The target is a TRAM domain-containing protein from Verrucomicrobiota.

Target sequence: MSPDTKVSLTIEDIAFGGEGVARLNGFVVFVPFVLPDEVVEAEITEVKKKFARARLLRVLRASPDRVAPECRYFGDCGGCQYQHVGYAAQLRIKHKQITDLFQRIGGFAGSAIEPVVPCLQQYGYRNRIMVRSQWDKFKKGLNIGFIRHDNRLVLDIEECKIAGPALNEQINRVRAEPPAKGGLKVALRVAP

Starting nanobody: QVQLVESGGSLVQPGGSLRLSCAASGRTSSIKATGWFRQAPGKEREFVAAIIFIVDYPNYADSAKGRFTLSRDNTKNTVYLQMNSLKPDDTAVYYCAAIEYLSSELREENYDYWGQGTQVTVSS

Folding the sequences together gives this model.
């Protein structure tokens, strides 16, 4: 890992799917876990013909909309994109994304799109998840959890904050009696 | 810690071509981008072109697009500016500059090292 890949980026927008968008001399760079108008230090991890991806190293100038995430796995887990963002800002980001999509595809004026309706429950809202098993040769054991945001490795988790109590109970049962091997997917759901 | 030396400037007729070189020495592994600026008599120094090494992405001022091409030779720590279809308005001192710390904007004041310049004269 080379320190020569570090860059300072000003975040211009949030792309569909939750990644921040910055430009480096006009070249698009995607950075997860950031907010518009933030200045961040990031490390370039992947370079494609038309864009690059970067890993967030630290926030140099934070947005007032930034909040501390509740989940201790945030930043590593691939299942959440917005826990660093205050809820009101999340709604504004989603509204803008939907407005931009309709303008790009359908030509609607932005004022024709009504505001996003808030959800009363900001955590515990999922009734379906997919946990995976993966052998970790360094700890000589199975990881049970979710794919990390930055690679294909499975992050070992004890709970998921966006899953309700019933799903977390099922996670605990899978961990107590794990699959015989890595590489398996286990779909968990709570009936409606 | 980094020295930049431009070369290749000369007198040329309109429509002609020149290739400028910017050779870097010293702690060259720390350089993340190289740019070219120019200053005509009585004018402010202006951006011409820059290339960011990690993404291999050149960007050009409007006045340079289509006529000038950046390239580099990593084995010689040298960046080249190929200038074609030269016009009298291209007459200027051309400066090479380098950046050690990248940011979203590569403004003139963010360049850490500057060469002494090379004179390009396009006869009218």
């Amino acid at each position: 890992m080379s320190p020569d890949t570090k860059v300072s980026l000003t975040i211009e927008d949030i792309a569909f799917g939750g990644e921040g968008v910055a430009r480096l001399n006009g070249f698009v760079v995607f950075v997860p876990f950031v907010l518009p108008d933030e200045v961040v230090e990031a490390e370039i991890t992947e370079v494609k013909k038309k864009f690059a991806r970067a890993r967030l190293l630290r926030v140099l100038r934070a947005s007032p909309d930034r909040v501390a995430p509740e989940c201790r796995y945030f930043g590593d887990c691939g299942g959440c994109q917005y826990q660093h963002v205050g809820y009101a800002a999340q709604l504004r980001i989603k509204h803008k994304q939907i407005t931009d999509l309709f303008q790009r595809i359908g030509g609607f004026a932005g004022s024709a799109i009504e505001p996003v309706v808030p959800c009363l429950q900001q955590y515990g809202y999922r009734n379906r998840i997919m946990v995976r098993s993966q052998w970790d040769k360094f700890k000589k054991g199975l990881n049970i959890g979710f794919i990390r945001h930055d690679n294909r490795l499975v992050l070992d988790i004890e709970e998921c904050k966006i899953a309700g109590p019933a799903l977390n109970e099922q996670i605990n049962r899978v961990r107590a009696e794990p699959p015989a091997k890595g590489g398996l997917k286990v779909a968990l759901r709570v009936a409606p | 810690q980094v020295q930049l030396v431009e070369s290749g400037g000369s007198l040329v007729q309109p429509g002609g071509s020149l290739r400028l070189s910017c050779a870097a020495s010293g702690r060259t592994s720390s350089i993340k981008a190289t740019g070219w600026f120019r200053q005509a008599p009585g004018k402010e120094r202006e951006f011409v072109a820059a290339i960011i090494f990690i993404v291999d992405y050149p960007n050009y001022a409007d006045s340079a697009k289509g006529r000038f091409t950046l390239s580099r030779d990593n084995t010689k720590n040298t960046v080249y500016l190929q200038m074609n279809s030269l016009k009298p308005d291209d007459t200027a001192v051309y400066y090479c500059a380098a950046i050690e710390y990248l940011s979203s904007e590569l403004r003139e004041e963010n360049y850490d090292y500057w060469g002494q310049g090379t004179q390009v004269t396009v006869s009218s």

Nothing here is measured: every structure and every effect on binding is a prediction.

The first design carries A50I in CDR2 (numbering runs sequentially along each chain), and predicted binding is enhanced. Both alanine and isoleucine only graze target Asn25, so the position itself explains little. Elsewhere, binder Tyr101 settles against target Lys6 and hydrogen-bonds to target Glu41, and binder Ser103 meets target Ser8. Binder Lys32 and Leu106 lose their packing against target Asp4 and Asn25, respectively. The larger side chain may act indirectly, by changing how CDR3 sits. This design becomes the parent, the one on which further mutations are made.

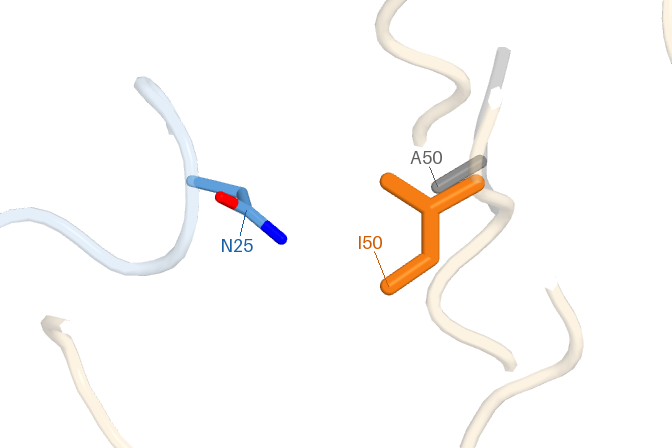
A50I beside target Asn25, with the old side chain in gray, the new one in orange and the target in blue. In every panel, a dashed line is a polar contact in that particular model; the text counts only contacts that most of the models share.

Compared with that parent, I54V, L106M and R107P together are predicted to bind better. In CDR2, Val54 keeps the isoleucine's contacts with target Thr5 and Ile44 and adds target Pro3. In CDR3, the flexible Met106 reaches target Asn25, where leucine had no lasting contact, while position 107 stays off the target. Binder Ser104 trades packing against target Leu9 for a backbone hydrogen bond with target Asn25. The credit can't be divided, and all three mutations carry forward.

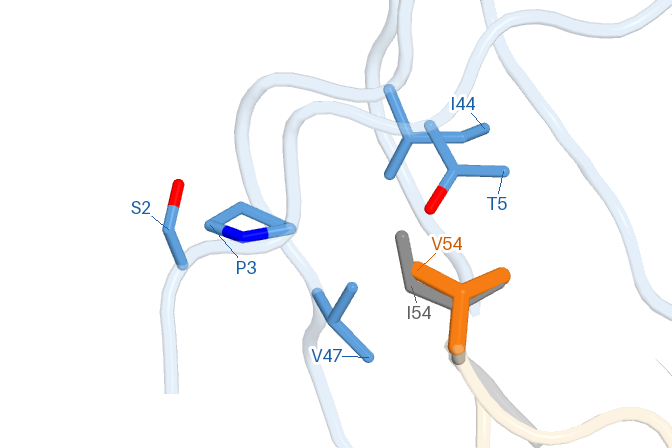
I54V with target Ser2, Pro3, Thr5, Ile44 and Val47.

Introduced into the parent, V55L and S104H produce a large loss in predicted binding. In CDR2, Leu55 keeps valine's contacts with target Phe27 and Val47 and adds target Leu24, which looks harmless. His104 holds the backbone pairing with target Ser8 and rests against target Thr10, but loses serine's hydrogen bonds to the backbone of target Thr10, Arg23 and Asn25. The likelier culprit is therefore a ring too bulky for this polar niche. Neither mutation is kept.

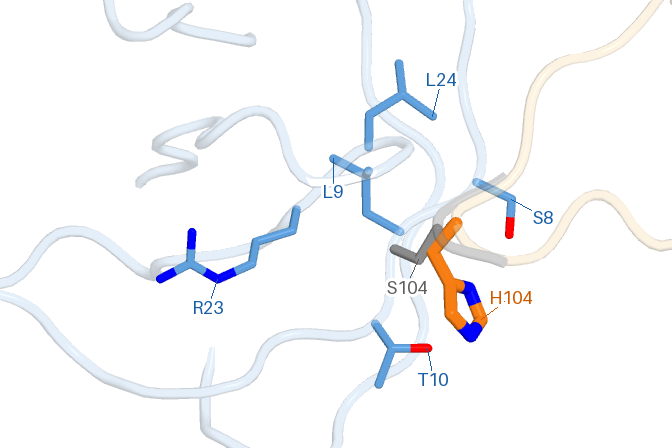
S104H among target Ser8, Leu9, Thr10, Arg23 and Leu24.

The computed outcome of Y57R, Y101W and L102V is a large loss, with no reliable placement on the target. In the parent, Tyr57 of CDR2 lies against target Phe27, Tyr101 bonds to target Glu41, and Leu102 of CDR3 covers target Val7 and Leu24. Tryptophan lacks tyrosine's hydroxyl and valine has less reach than leucine, but without new contacts to inspect, the cause stays open. The parent stands.

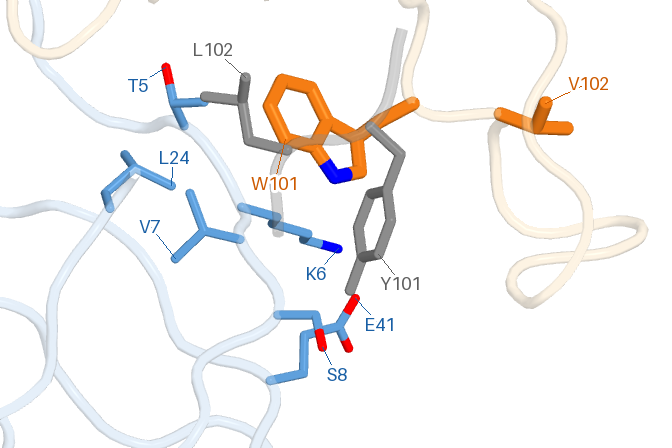
Y101W and L102V laid onto the parent's pose, near target Lys6, Val7, Ser8, Leu24 and Glu41.

The S103T variant's predicted affinity is about the same as the parent's. Threonine sits against target Ser8 just as serine does, so this CDR3 position seems to have room for an extra methyl group without profiting from it. Serine stays.

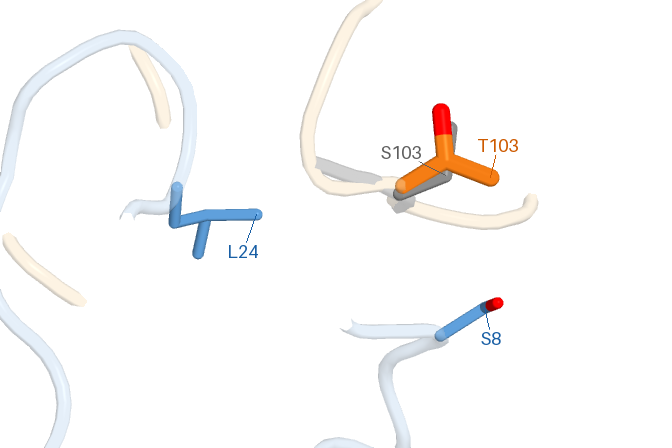
S103T with target Ser8 and Leu24.

For this binder, P58A with E100R is predicted to help binding. Neither position, in CDR2 and CDR3 respectively, touches the target consistently before or after. The visible change is that binder Tyr57 now also lies against target Gly26. Removing the neighboring proline might let the loop relax, and the charge reversal could matter too, but the contacts don't settle it. Both mutations join the parent.

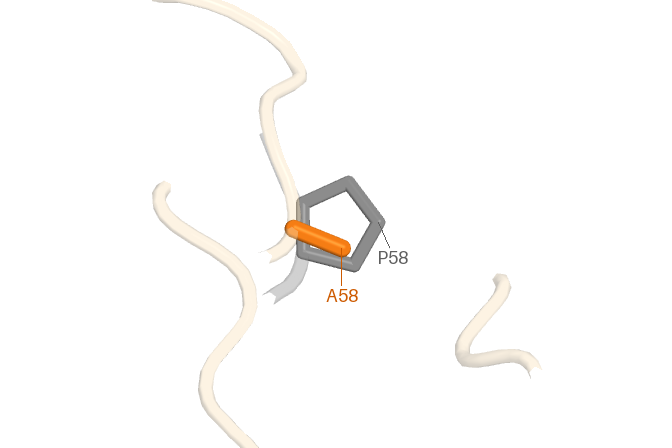
P58A, with no target residue close enough to be drawn.

In the I50F, Y57A and Y101N mutant, modelled binding is greatly diminished. Phe50 only brushes target Asn25, as isoleucine does. Ala57 still meets target Phe27 but loses target Gly26, and Asn101 gives up tyrosine's packing on target Lys6 and Ser8 along with its bond to target Glu41. Losing the reach and broad faces of both tyrosines plausibly explains the drop, and the design is discarded.

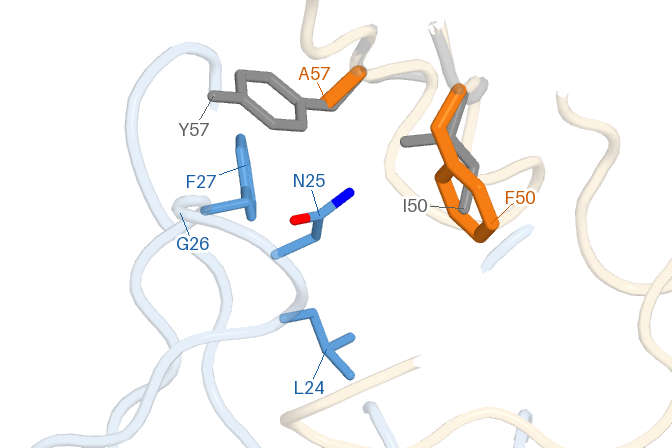
Y57A and I50F by target Leu24, Asn25, Gly26 and Phe27.

Against the parent, V55S with L102I is predicted to be far worse. Ser55 stays on target Phe27 but loses target Val47, and neighboring binder Val54 comes away from target Pro3 and Ile44. Ile102 keeps the backbone bond to target Ser8 while its side chain moves from target Val7 to Leu24. A hydroxyl probably suits the greasy patch under position 55 poorly, though the change in branching at 102 may also cost something. Both mutations are dropped.

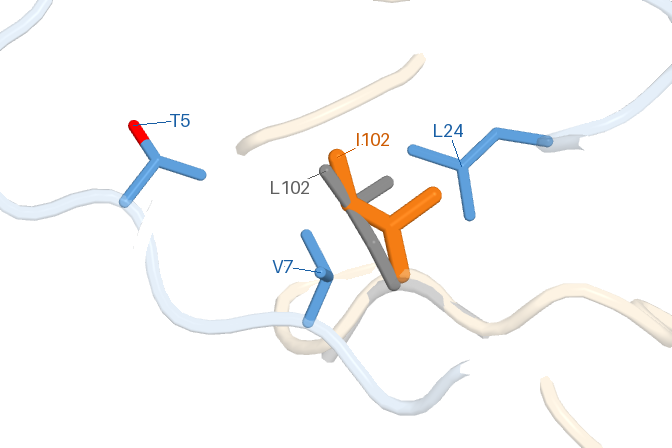
L102I with target Thr5, Val7 and Leu24.

Placed in the parent, Y57W produces no net change in predicted binding. The indole covers target Gly26 and Phe27, as tyrosine does, and extends to target Asn25. Another large aromatic apparently serves equally well, which suggests that the tyrosine hydroxyl is dispensable in this background. Tyr57 remains.

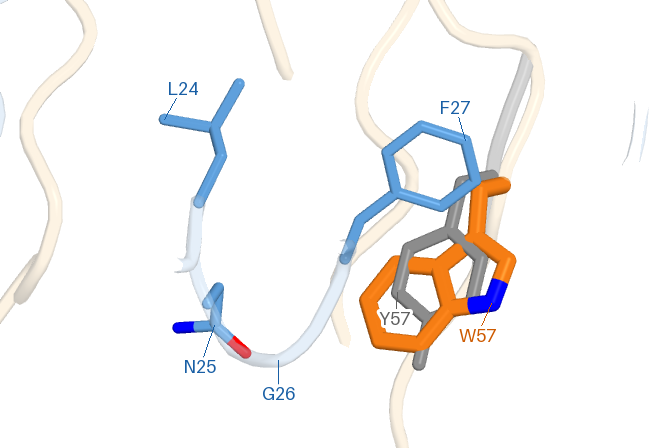
Y57W alongside target Leu24, Asn25, Gly26 and Phe27.

For I52P, Y101R and S103N, the expected result is a severe loss of binding, and no trustworthy complex emerges. The parent's Ile52, in CDR2, rests on target Leu24, while its Tyr101 and Ser103 both touch target Ser8. Proline could distort CDR2, and arginine would bring positive charge near target Lys6, but these are only guesses. None is retained.

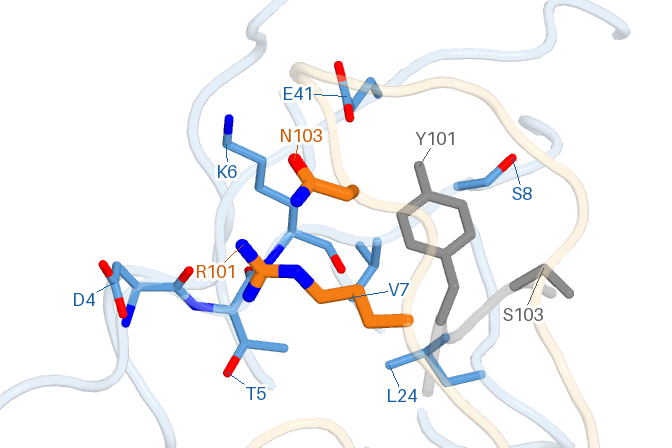
Y101R and S103N superimposed on the parent's pose, with target residues including Lys6, Ser8 and Glu41.

With Y57I, Y101R and S104R, predicted affinity decreases sharply. The binder shifts on the target, Ile57 keeps target Phe27 but not Gly26, and Arg101 holds none of tyrosine's contacts. Arg104 forms a salt bridge with target Glu12, but sits near the like charge of target Arg23 and loses serine's bonds to target Ser8, Thr10 and Arg23. A new salt bridge seems to be poor compensation for so much disruption, and the parent is unchanged.

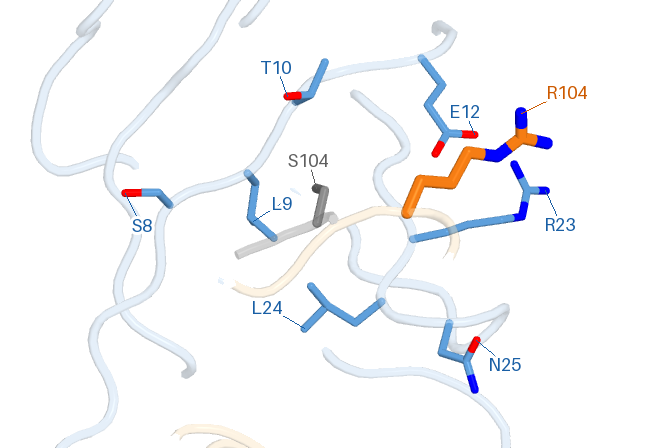
S104R with target Ser8, Thr10, Glu12, Arg23 and Asn25 among the residues shown.

The combination of I52F, N59V and L102F is predicted to hinder binding badly, leaving no dependable bound structure. In the parent, Asn59 of CDR2 hydrogen-bonds to target Asn25, which a valine side chain cannot do. The phenylalanines may also be too large where binder Ile52 meets target Leu24 and binder Leu102 meets target Val7. These effects can't be separated, and the design is set aside.

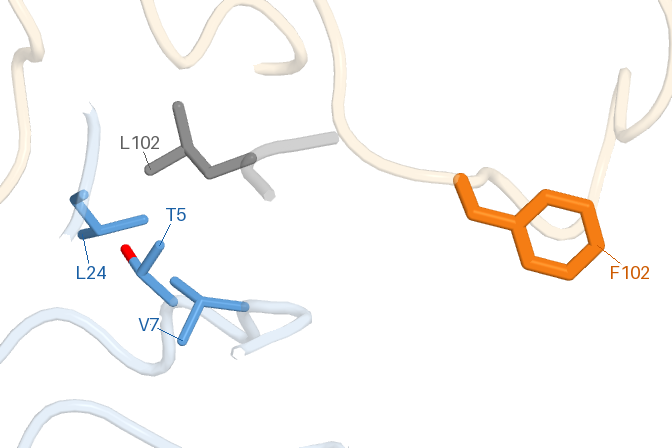
L102F laid onto the parent's pose, beside target Thr5, Val7 and Leu24.

In the S104D mutant, predicted binding is diminished. Aspartate preserves the backbone pairing with target Ser8 and Asn25, bonds to target Thr10 and touches target Leu9, but loses serine's bond to the backbone of target Arg23. Since this mutation comes alone, it shows a preference at 104 directly. A small neutral hydroxyl, able to donate a hydrogen bond, probably fits among backbone groups better than a carboxylate. Ser104 stays.

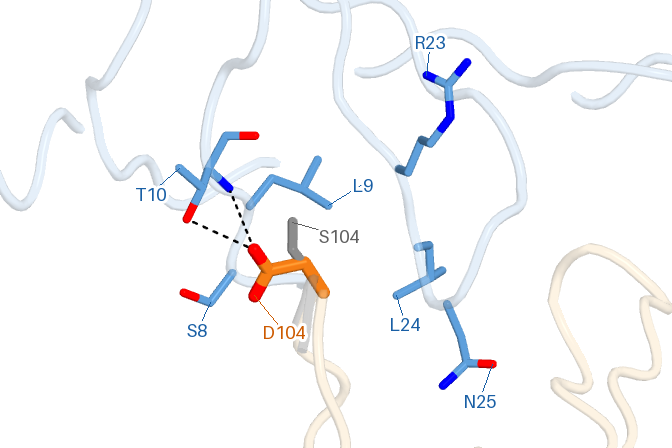
S104D among target Ser8, Leu9, Thr10, Arg23, Leu24 and Asn25.

Relative to the parent, I50G, Y57F and N59G come out far worse in prediction, and the binding mode is uncertain. All three parent residues lie by the target stretch from Asn25 to Phe27. Phenylalanine is a conservative replacement, so suspicion falls more on the glycines, which remove Ile50's bulk and Asn59's amide and may loosen the binder's backbone. Nothing carries forward.

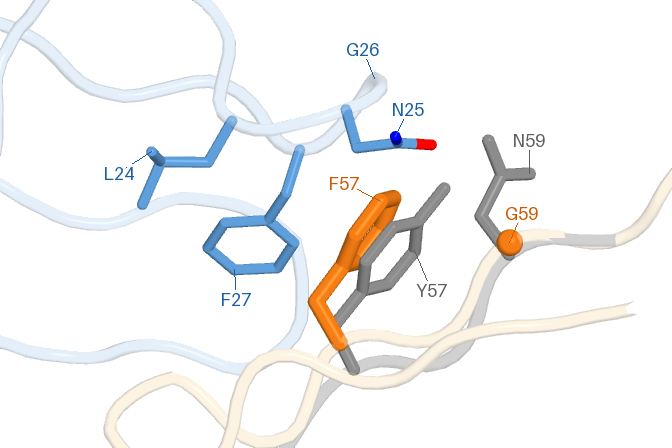
Y57F and N59G overlaid on the parent's pose, by target Leu24, Asn25, Gly26 and Phe27.

Adding V54Q, L102T and S104L to the parent produces a steep fall in computed binding. There is no credible pose to read, so only the old contacts offer clues. Polar side chains replace Val54, which touches target Ile44, and Leu102, which touches target Val7, while a hydrophobic one replaces the hydrogen-bonding Ser104. Any of these could be a mismatch, and all are left behind.

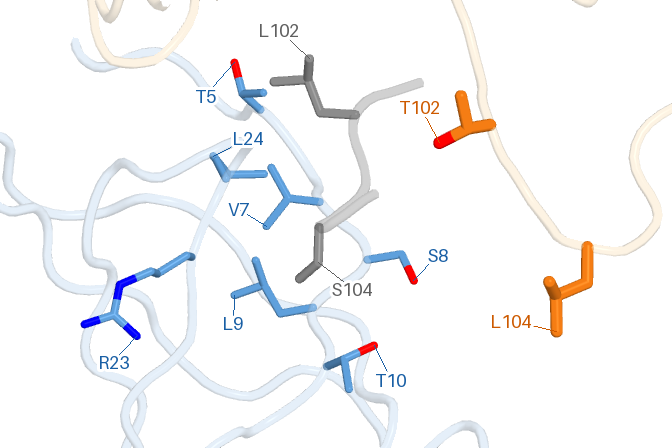
S104L and L102T placed on the parent's pose, near target Val7, Ser8, Thr10, Arg23 and Leu24.

The predicted outcome of M106N is essentially no change. Methionine only skims target Asn25 in the current parent, whereas asparagine hydrogen-bonds to it, and binder Ile50 and Ile52 close in on the same residue. However, binder Asn59 loses a bond to target Asn25 and binder Val54 leaves target Pro3, so the gains and losses may cancel. The parent keeps Met106.

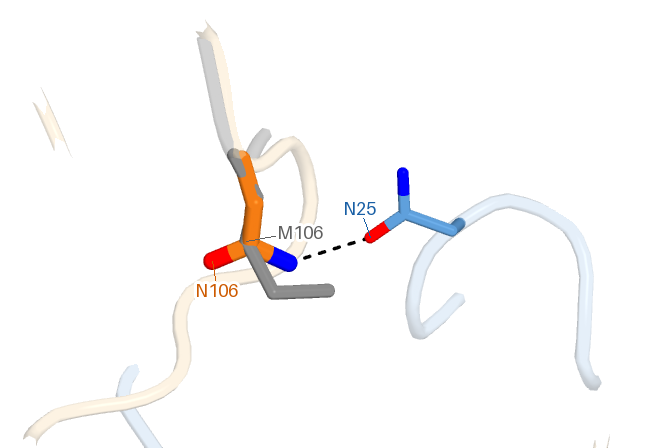
M106N next to target Asn25.

With V55F, S103Y and M106Q, predicted affinity increases. Where valine reaches only target Phe27 and Val47, Phe55 also contacts target Leu24, Val29, Ile44 and Ala52. Tyr103 rests on target Ser8 as serine did, and Gln106 both packs against and hydrogen-bonds to target Asn25. Binder Asn59 loses its bonds to that residue, while binder Tyr57 gains one to its backbone and leaves target Gly26. Fuller coverage of the hydrophobic patch is an appealing explanation, although no design isolates it. All three mutations are kept.

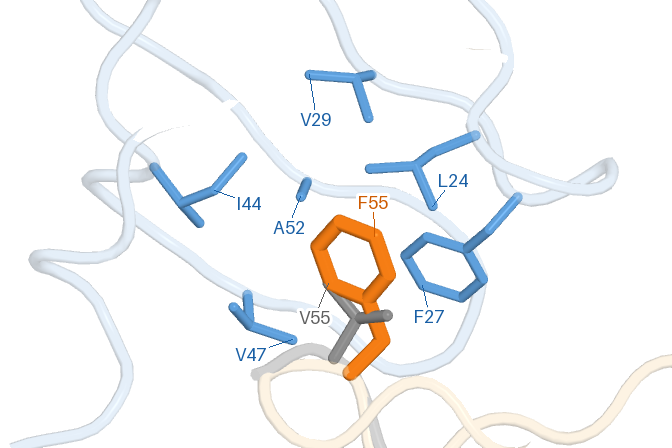
V55F with target Leu24, Phe27, Val29, Ile44, Val47 and Ala52.

That design is the best overall, combining A50I, I54V, V55F, P58A, E100R, S103Y, L106Q and R107P. It is predicted to bind far better than the starting nanobody, and its interface is modelled with confidence.

Final sequence: QVQLVESGGSLVQPGGSLRLSCAASGRTSSIKATGWFRQAPGKEREFVAIIIFVFDYANYADSAKGRFTLSRDNTKNTVYLQMNSLKPDDTAVYYCAAIRYLYSEQPEENYDYWGQGTQVTVSS

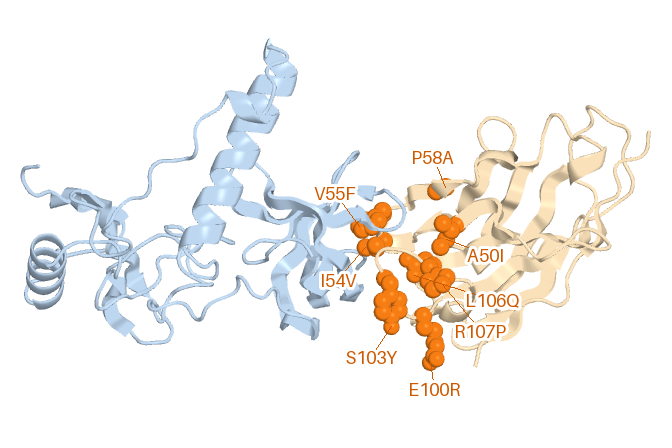
The whole final complex, with the target in pale blue, the binder in pale orange and the side chains that differ from the start as orange spheres.

For this target, the predictions favor a CDR3 that pairs with the strand around target Ser8 through the backbones of binder residues 102 and 104. Serine is preferred at 104, where it also bonds to the backbone of target Thr10, Arg23 and Asn25. Tyrosine at 101 lies along target Lys6 to Ser8 and reaches target Glu41, and leucine at 102 covers target Val7 and Leu24. Every design replacing either fares much worse, though always with other mutations present. Position 103 is more forgiving, accommodating serine, threonine or tyrosine.

In CDR2, they favor hydrophobic side chains: isoleucine at 50 and 52, valine at 54, and phenylalanine at 55 over the patch around target Phe27, Ile44 and Val47. Position 57 does well with tyrosine or tryptophan against target Phe27. Target Asn25 is well served by a hydrogen-bonding amide, from binder position 59 or 106.

The predictions argue against charge or bulk at 104 and, less directly, against small polar residues at 55, nonaromatic residues at 57, and glycine or proline in place of the CDR2 side chains around target Leu24 and Asn25.